# Mutating a nanobody against a BolA family regulator

The target was a BolA family transcriptional regulator from Pseudomonadota, possibly a single domain of the full protein.

Target sequence: MESNKIEQIIKDGITNCSVKVVDDGFGHYEAEVISDIFKDIGTLDRHKMVFATLGSLVGNEIHALSLKTYTEDEHSN

Starting nanobody (VHH): QVQLQESGGGLVQAGGSLRLSCAVSGITISNYNMYWYRQAPGKQRELVAIIKRKGRTVYADSAKGRFTISRDNTKNTVYLQMDNLKPEDTAVYYCNALKGDDMYWGQGTQVTVSS

The two are predicted to dock like this:
């Protein structure tokens, strides 16, 4: 699955976010998601929010997905 | 056993209103961040609204100004008031509860908005 399709799915599913997805060509992806919606939400819950937008793609077209989630403040110095 | 059961969906004309309910048993909703998601035909699931454990609310841009998430902790129930509905709001709406390792989903309620 192309990384830009994964980016668009996450962008469509999470309001006001910036997303960057990279892949290794073997269905292994790393996604960076930046949104202030994550304020006061713990990392595990943030990751579950991102996984909710991807649904059954995880475990089928997406074999492994590593997540980094930030608020705007956390991402900037 | 934890159960989230959505209700209040149905067919409504554009410009109309619906109120969705998510009745929860087996957990105390005030300990969880509570979410509404929706999934339209042929699309992936998207976040609609959050009511955070401490009571703060967040909305998707598509929902701002039209939808209101709320909860009644004494009834252990979460609500989504949907006003000025549009055909693009047609979807199955899902209630979701998250806290750490705990994640629970309802089975969804269909909302259909005709023009």
């Amino acid at each position: 699955m192309e990384s830009n399709k994964i980016e668009q799915i996450i962008k469509d599913g999470i309001t006001n976010c910036s997303v960057k997805v990279v892949d290794d060509g073997f269905g292994h992806y790393e996604a960076e998601v930046i949104s202030d919606i994550f304020k006061d939400i713990g990392t595990l819950d943030r990751h579950k929010m991102v996984f909710a937008t991807l649904g059954s793609l995880v475990g089928n077209e997406i074999h492994a997905l590593s997540l980094k989630t930030y608020t705007e403040d956390e991402h900037s110095n | 056993q934890v159960q989230l059961q959505e209700s209040g969906g149905g067919l409504v004309q554009a410009g109309g209103s619906l109120r969705l309910s998510c009745a929860v048993s087996g957990i105390t909703i005030s300990n969880y961040n509570m979410y509404w998601y929706r999934q339209a035909p042929g699309k992936q699931r998207e976040l609609v609204a959050i009511i955070k454990r401490k009571g703060r609310t967040v909305y998707a841009d598509s929902a701002k100004g039209r939808f209101t998430i709320s909860r009644d902790n004494t009834k252990n129930t979460v609500y989504l008031q949907m006003d000025n509905l549009k055909p693009e709001d047609t979807a199955v709406y899902y209630c979701n509860a998250l806290k750490g390792d705990d994640m629970y989903w309802g089975q969804g309620t269909q909302v259909t908005v005709s023009s």

The site was mostly helical. It combined the target's hydrophobic Ile37, Ile41, Met49 and Ala52 with charged Asp45 and Lys48, plus a stretch from Ile9 to Asn16. Numbering runs sequentially along each chain, without an antibody scheme, and all mutations were in the nanobody. The structures and the direction of every binding change were computed predictions, unconfirmed by experiment.

## CDR3 and its neighbours along the Asp45–Met49 helix

Step 1 made G100P and M103I in CDR3. Gly100 had formed backbone hydrogen bonds with the target's Asp45 and Lys48, and Met103 had rested against Lys48. The variant ranked far worse than the start and had no reliable binding pose. Proline lacks an amide hydrogen and restricts the backbone, which may have disrupted this loop.

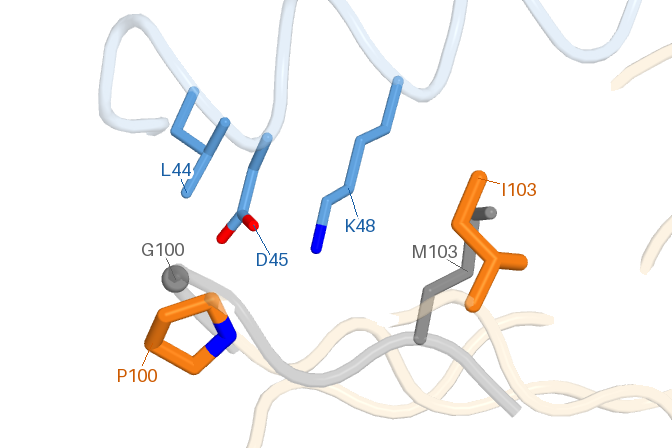
G100P and M103I near target Leu44, Asp45 and Lys48, with old side chains gray, new ones orange and target residues blue. Here and below, any dashes link polar atoms that lie close in one sampled model; the text goes by what most predictions agree on, which may be fewer bonds.

Step 2 combined Y35R, Y59A and L98F. Tyr35 (CDR1) had leaned on the target's Met49 and Leu98 (CDR3) on Asp45 and Lys48, while Tyr59 (CDR2) had no lasting contact. Predicted affinity decreased sharply, and no dependable complex emerged. A charge beside Met49 or a rigid ring at 98 could have been responsible.

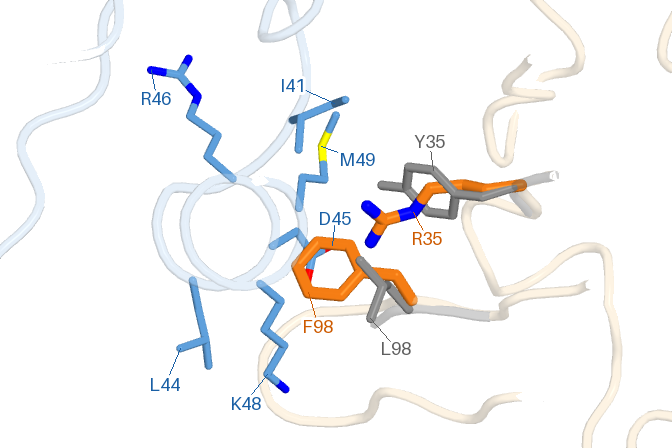
L98F and Y35R overlaid on the earlier pose, near target Asp45, Lys48 and Met49.

Step 3 introduced N33D, V58I and G100Y. Asn33 (CDR1) had grazed the target's Ile41 and Asp45, Val58 (CDR2) had sat against Ile37, and Gly100 had bonded to the helix. The design scored far below the running best, with its placement unresolved. Asp33 may have repelled the target's Asp45, and tyrosine may have crowded the glycine's position.

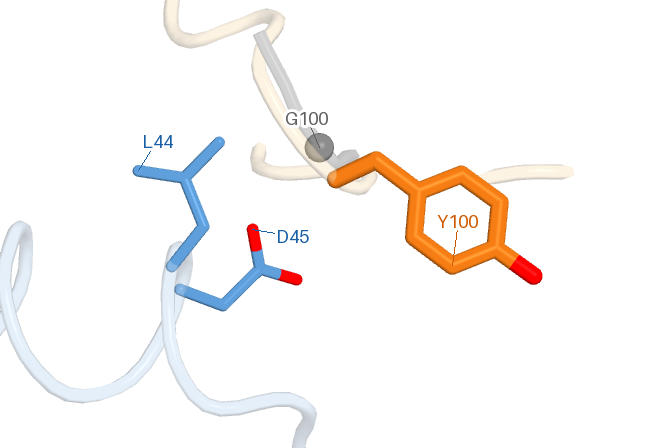
G100Y overlaid on the earlier pose, near target Leu44 and Asp45.

In step 4, Y35K, V58A and L98V replaced side chains contacting, respectively, the target's Met49, Ile37 and the Asp45/Lys48 pair. The set was expected to reduce affinity greatly and gave no trustworthy pose. It probably removed too much hydrophobic surface.

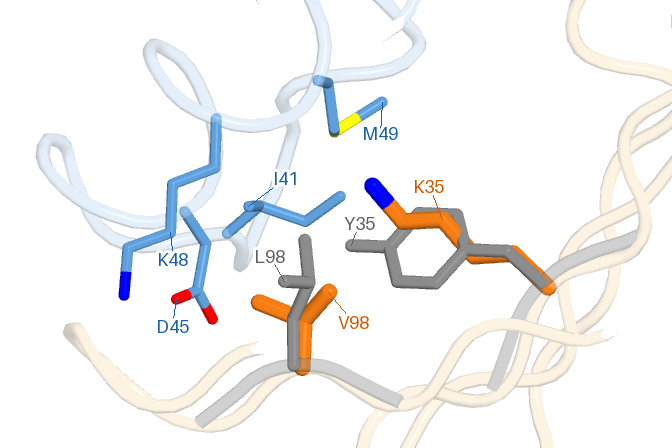
L98V and Y35K overlaid on the earlier pose, near target Asp45, Lys48 and Met49.

Step 5 joined Y35K with I50T and Y59R. Tyr35 had covered the target's Met49, Ile50 (CDR2) had brushed Ile37, Ile41 and Met49, and Tyr59 had no steady partner. This variant ranked far worse and could not be placed reliably. Polar groups at 35 and 50 plausibly suited the hydrophobic patch poorly.

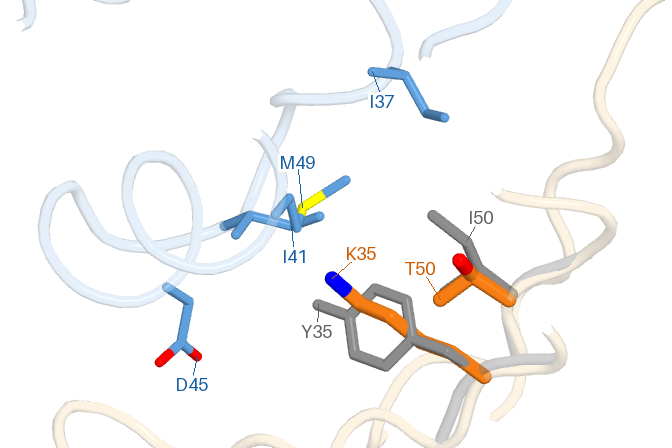
Y35K and I50T overlaid on the earlier pose, near target Ile37, Ile41 and Met49.

Step 6 paired I50T with L98Q, changing the light contact with that patch and the leucine lying on the target's Asp45 and Lys48. Predicted affinity decreased steeply, and the binding mode became uncertain. Both mutations added polarity, suggesting that at least one position needed a nonpolar side chain.

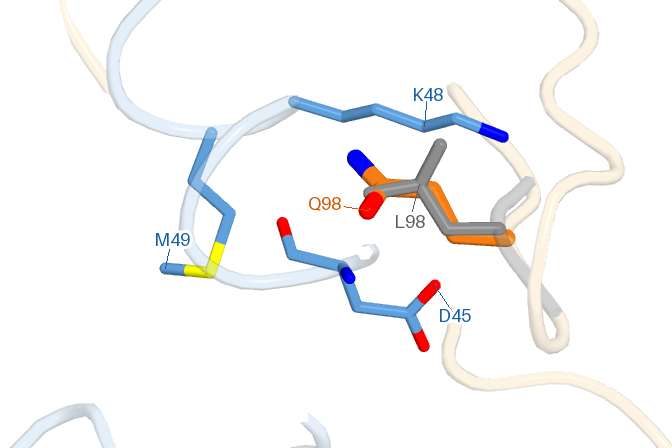
L98Q overlaid on the earlier pose, near target Asp45, Lys48 and Met49.

Step 7 made D101P and D102S in CDR3. The backbone of Asp101 had hydrogen-bonded to the target's Lys48, which Asp102 only skimmed. The pair scored far below the running best and produced no credible complex. Proline may have distorted the loop, and negative charge near the lysine was also lost.

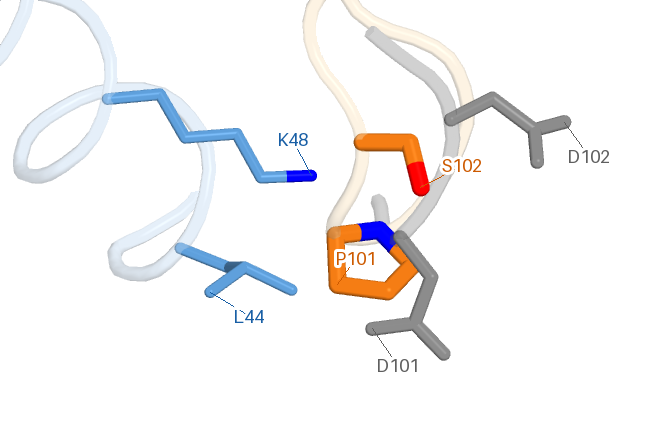
D101P and D102S overlaid on the earlier pose, near target Leu44 and Lys48.

## CDR2 and the surface from Ile37 to Lys48

Step 8 combined K52L, K99S and M103E. Lys52 (CDR2) had hydrogen-bonded to the backbone of the target's Lys39 and lain along Ile41. Lys99 (CDR3) had just reached the target's Asp45, and Met103 had contacted Lys48. The design ranked far worse, without a settled pose. Leucine could not supply the side-chain bond from 52, which was one possible cause.

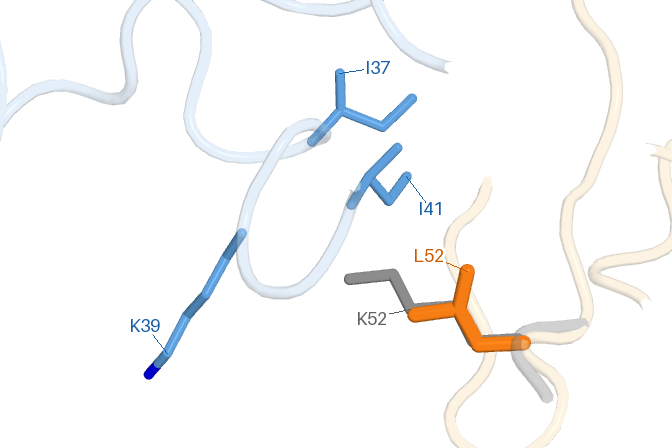
K52L overlaid on the earlier pose, near target Ile37, Lys39 and Ile41.

Step 9 brought Y59F and K99D. Tyr59 had lacked a steady contact, and Lys99 had grazed the target's Asp45. The variant ranked better and became the running best. Phe59 now lightly touched the target's Thr15, and Asp99 its Lys48. The nanobody's Asp102 gained a backbone hydrogen bond to Lys48, while its Arg56 lost a salt bridge to the target's Asp40. A more acidic CDR3 may have suited Lys48, although neither mutation was tried alone.

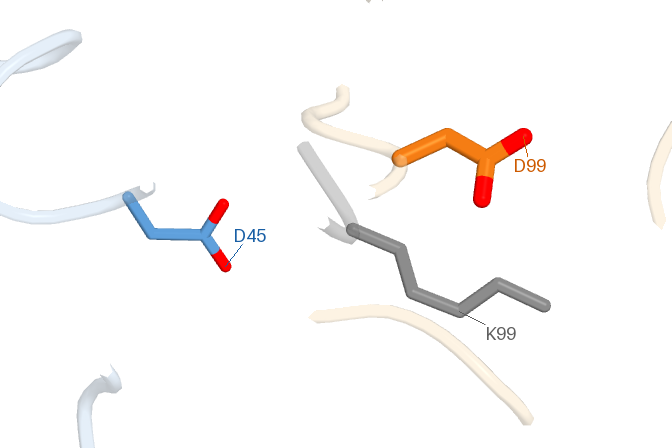
K99D near target Asp45.

Step 10 added N33D, Y35A and I50R to that design. Asn33 had skimmed the target's Ile41 and Asp45, Tyr35 had covered Met49, and Ile50 by then rested on Ile37. Predicted affinity decreased greatly, and no reliable arrangement was found. Alanine probably left a gap, while arginine put charge against a hydrophobic surface.

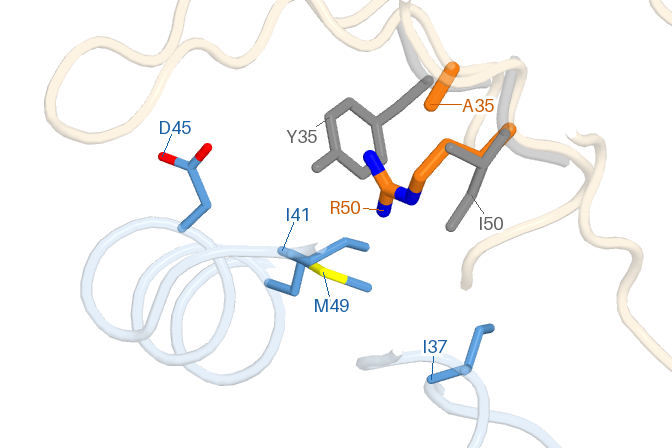
I50R and Y35A overlaid on the earlier pose, near target Ile37, Ile41 and Met49.

Step 11 made V58I and L98R, at residues lying against the target's Ile37 and its Asp45/Lys48 pair, respectively. The result scored far below the running best, with no dependable pose. Arginine might have paired with Asp45, but it would also have faced the positive Lys48. Extra bulk at 58 could have contributed.

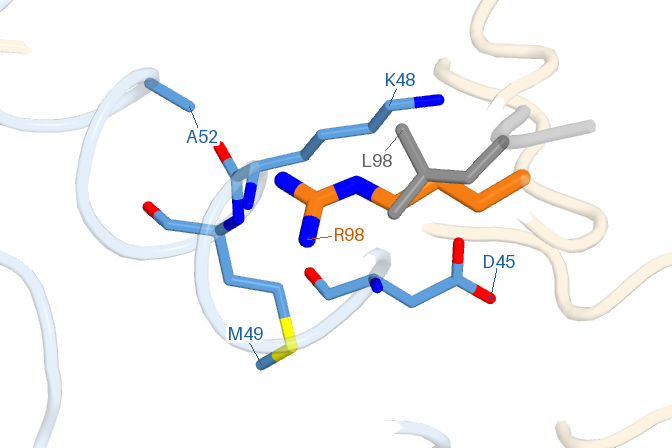
L98R overlaid on the earlier pose, near target Asp45, Lys48, Met49 and Ala52.

Step 12 introduced N31D, K52F and M103D. Asn31 (CDR1) had no regular partner, Lys52 had engaged the target's Lys39 backbone and Ile41, and Met103 had met Lys48. These mutations were expected to reduce affinity severely and left the complex ill-defined. As in step 8, losing the hydrogen-bond donor at 52 was a plausible reason.

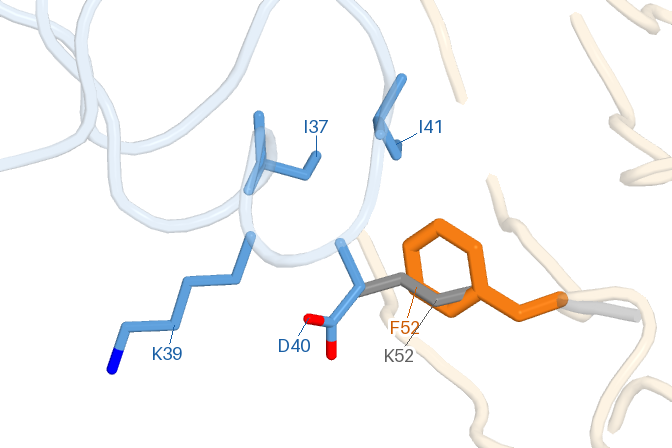
K52F overlaid on the earlier pose, near target Ile37, Lys39 and Ile41.

## The centre of the interface, around Met49 and Ile41

Step 13 combined V58I, L98A and G100N. Val58 had contacted the target's Ile37, Leu98 had lain on Asp45 and Lys48, and the Gly100 backbone had bonded to Lys48. The variant ranked far worse and could not be positioned with confidence. Alanine was probably too short at 98, and position 100 may have had no room for a side chain.

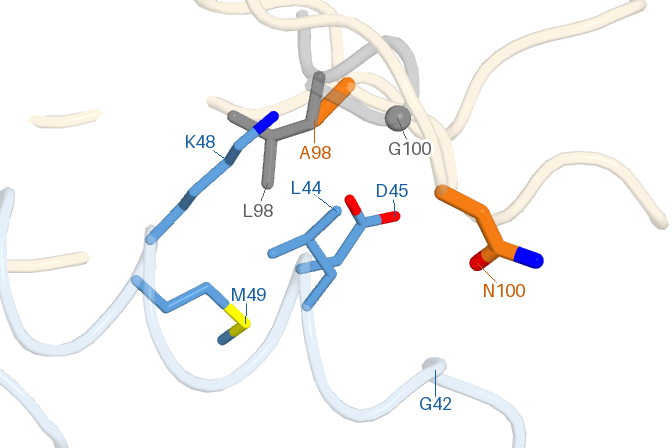
G100N and L98A overlaid on the earlier pose, near target Leu44, Asp45, Lys48 and Met49.

Step 14 made Y32N, R56S and L98M. Tyr32 (CDR1) had no steady contact, Arg56 (CDR2) had brushed the target's Lys39, and Leu98 had sat on Asp45 and Lys48. Predicted affinity increased, and this became the running best. Met98 kept the leucine's contacts and also reached the target's Met49, while Asn32 and Ser56 had no lasting partners. The framework's Asp61 lost a backbone hydrogen bond to the target's Thr15. A flexible, unbranched, nonpolar chain may have fitted the helix better, though L98M was not isolated.

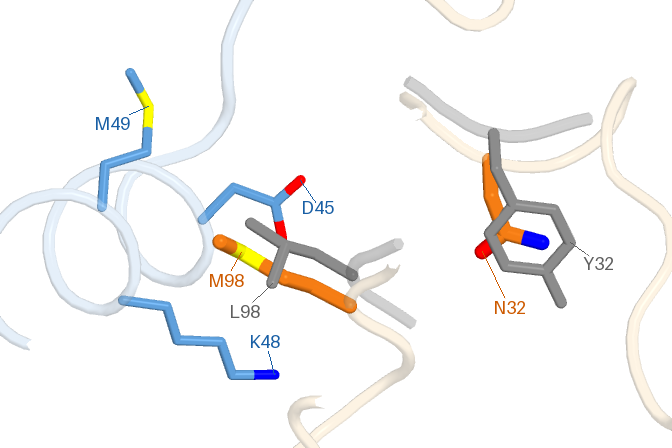
L98M and Y32N, with target Asp45, Lys48 and Met49.

Step 15 paired Y35M with G100V. In the running best, Tyr35 had hydrogen-bonded to the target's Asp45 and covered Met49, and the Gly100 backbone had bonded to Lys48. The pair scored far below that design. Met35 retained only the Met49 contact, and Val100 merely grazed the target's Leu44 and Lys48. New hydrogen bonds, from Lys52 to the target's Ile37 backbone and from the Asp99 backbone to its Lys48, did not compensate. Valine probably disturbed the loop's close approach to the helix.

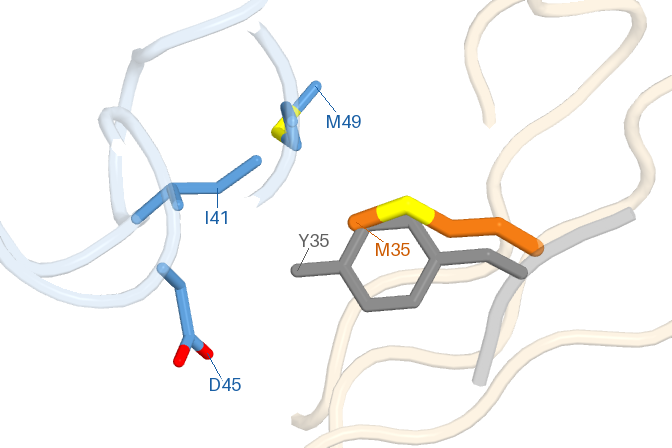
Y35M near target Ile41, Asp45 and Met49.

Step 16 combined N33H, Y35L and M103E. Asn33 and Tyr35 had both hydrogen-bonded to the target's Asp45, with Tyr35 also on Met49, and Met103 had lain against Lys48. The design ranked far better and became the running best. His33 settled on the target's Ile41, Leu35 on Met49 and Glu103 on Lys48. Lys52 gained a hydrogen bond to the target's Ile37 backbone and Asp61 one to its Thr15, while Gly100 switched its backbone bond from Lys48 to Asp45.

Closer hydrophobic fit and an acid near Lys48 may have outweighed the lost bonds from 33 and 35. This suggested that M103E had not been the main problem in step 8, nor the missing tyrosine hydroxyl in step 15.

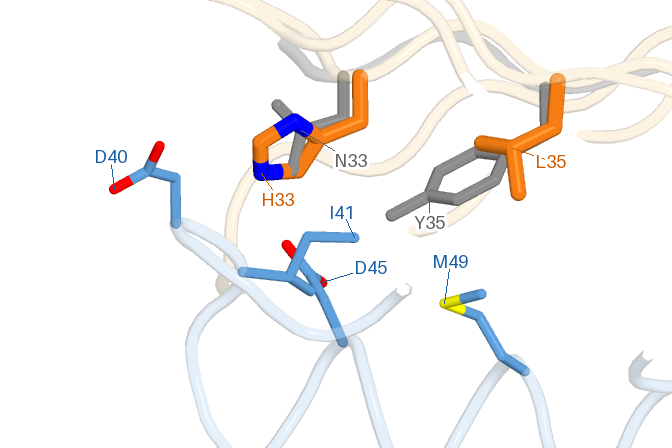
N33H and Y35L near target Ile41, Asp45 and Met49.

Step 17 made K52R, D101T and E103D. Lys52 had bonded to the backbone of the target's Ile37 and Lys39 and lain along Ile41. Asp101 had bonded through its backbone to the target's Lys48, where Glu103 also rested. The variant ranked worse than the running best. Arg52 kept the hydrogen bonds but leaned on Lys39 instead of Ile41. Thr101 and Asp103 preserved their Lys48 contacts, whereas Met98 lost its own. Weaker packing and reduced negative charge may have accounted for the decline.

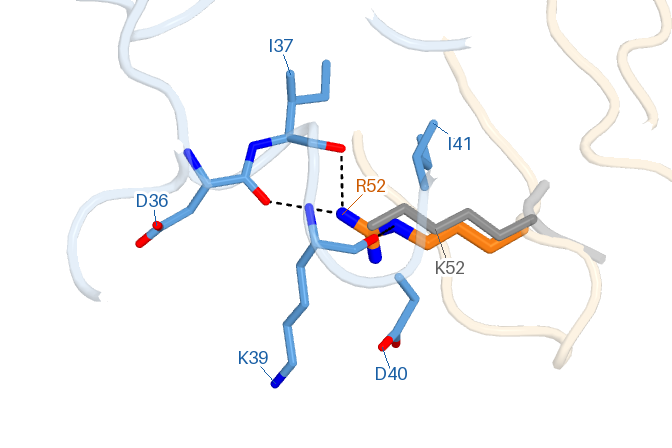
K52R near target Ile37, Lys39 and Ile41.

## The complete interface

The best design overall came from step 16 and carried Y32N, N33H, Y35L, R56S, Y59F, L98M, K99D and M103E. It ranked far better than the start, with a confidently predicted interface.

Final sequence: QVQLQESGGGLVQAGGSLRLSCAVSGITISNNHMLWYRQAPGKQRELVAIIKRKGSTVFADSAKGRFTISRDNTKNTVYLQMDNLKPEDTAVYYCNAMDGDDEYWGQGTQVTVSS

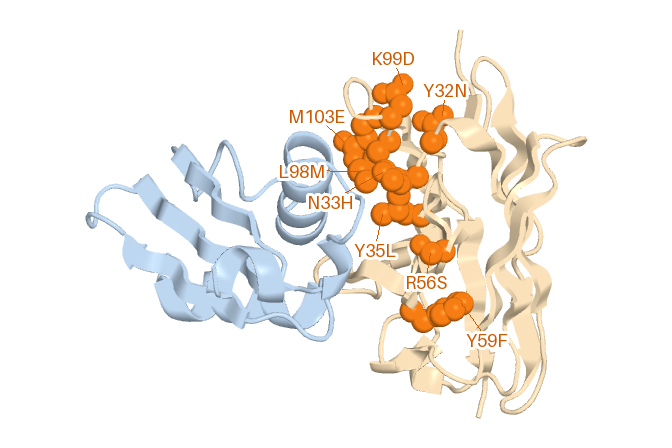
The final complex, with the target pale blue, the binder pale orange and side chains that differ from the start as orange spheres.

Because mutations came in groups, the preferences at single positions remained inferences. The predictions favored nonpolar contact with the target's Ile37, Ile41 and Met49, supplied by the nanobody's His33, Leu35, Ile50, Val58 and flexible Met98. At 52 they favored lysine, able both to bond to the target's backbone and to lie along Ile41. Facing the target's Asp45 and Lys48, they favored an acidic CDR3 with glycine at 100 and a backbone free to hydrogen-bond.

The unmutated framework completed the interface: Tyr37 and Trp105 met the target's Ala52, Gln44 its Ile9, Glu46 and Leu47 its Gly13, and Asp61 its Thr15 and Asn16. The predictions argued against proline at 100 or 101, any tested replacement for Gly100, positive charge at 35, 50 or 98, short side chains at 35 or 98, and purely hydrophobic residues at 52.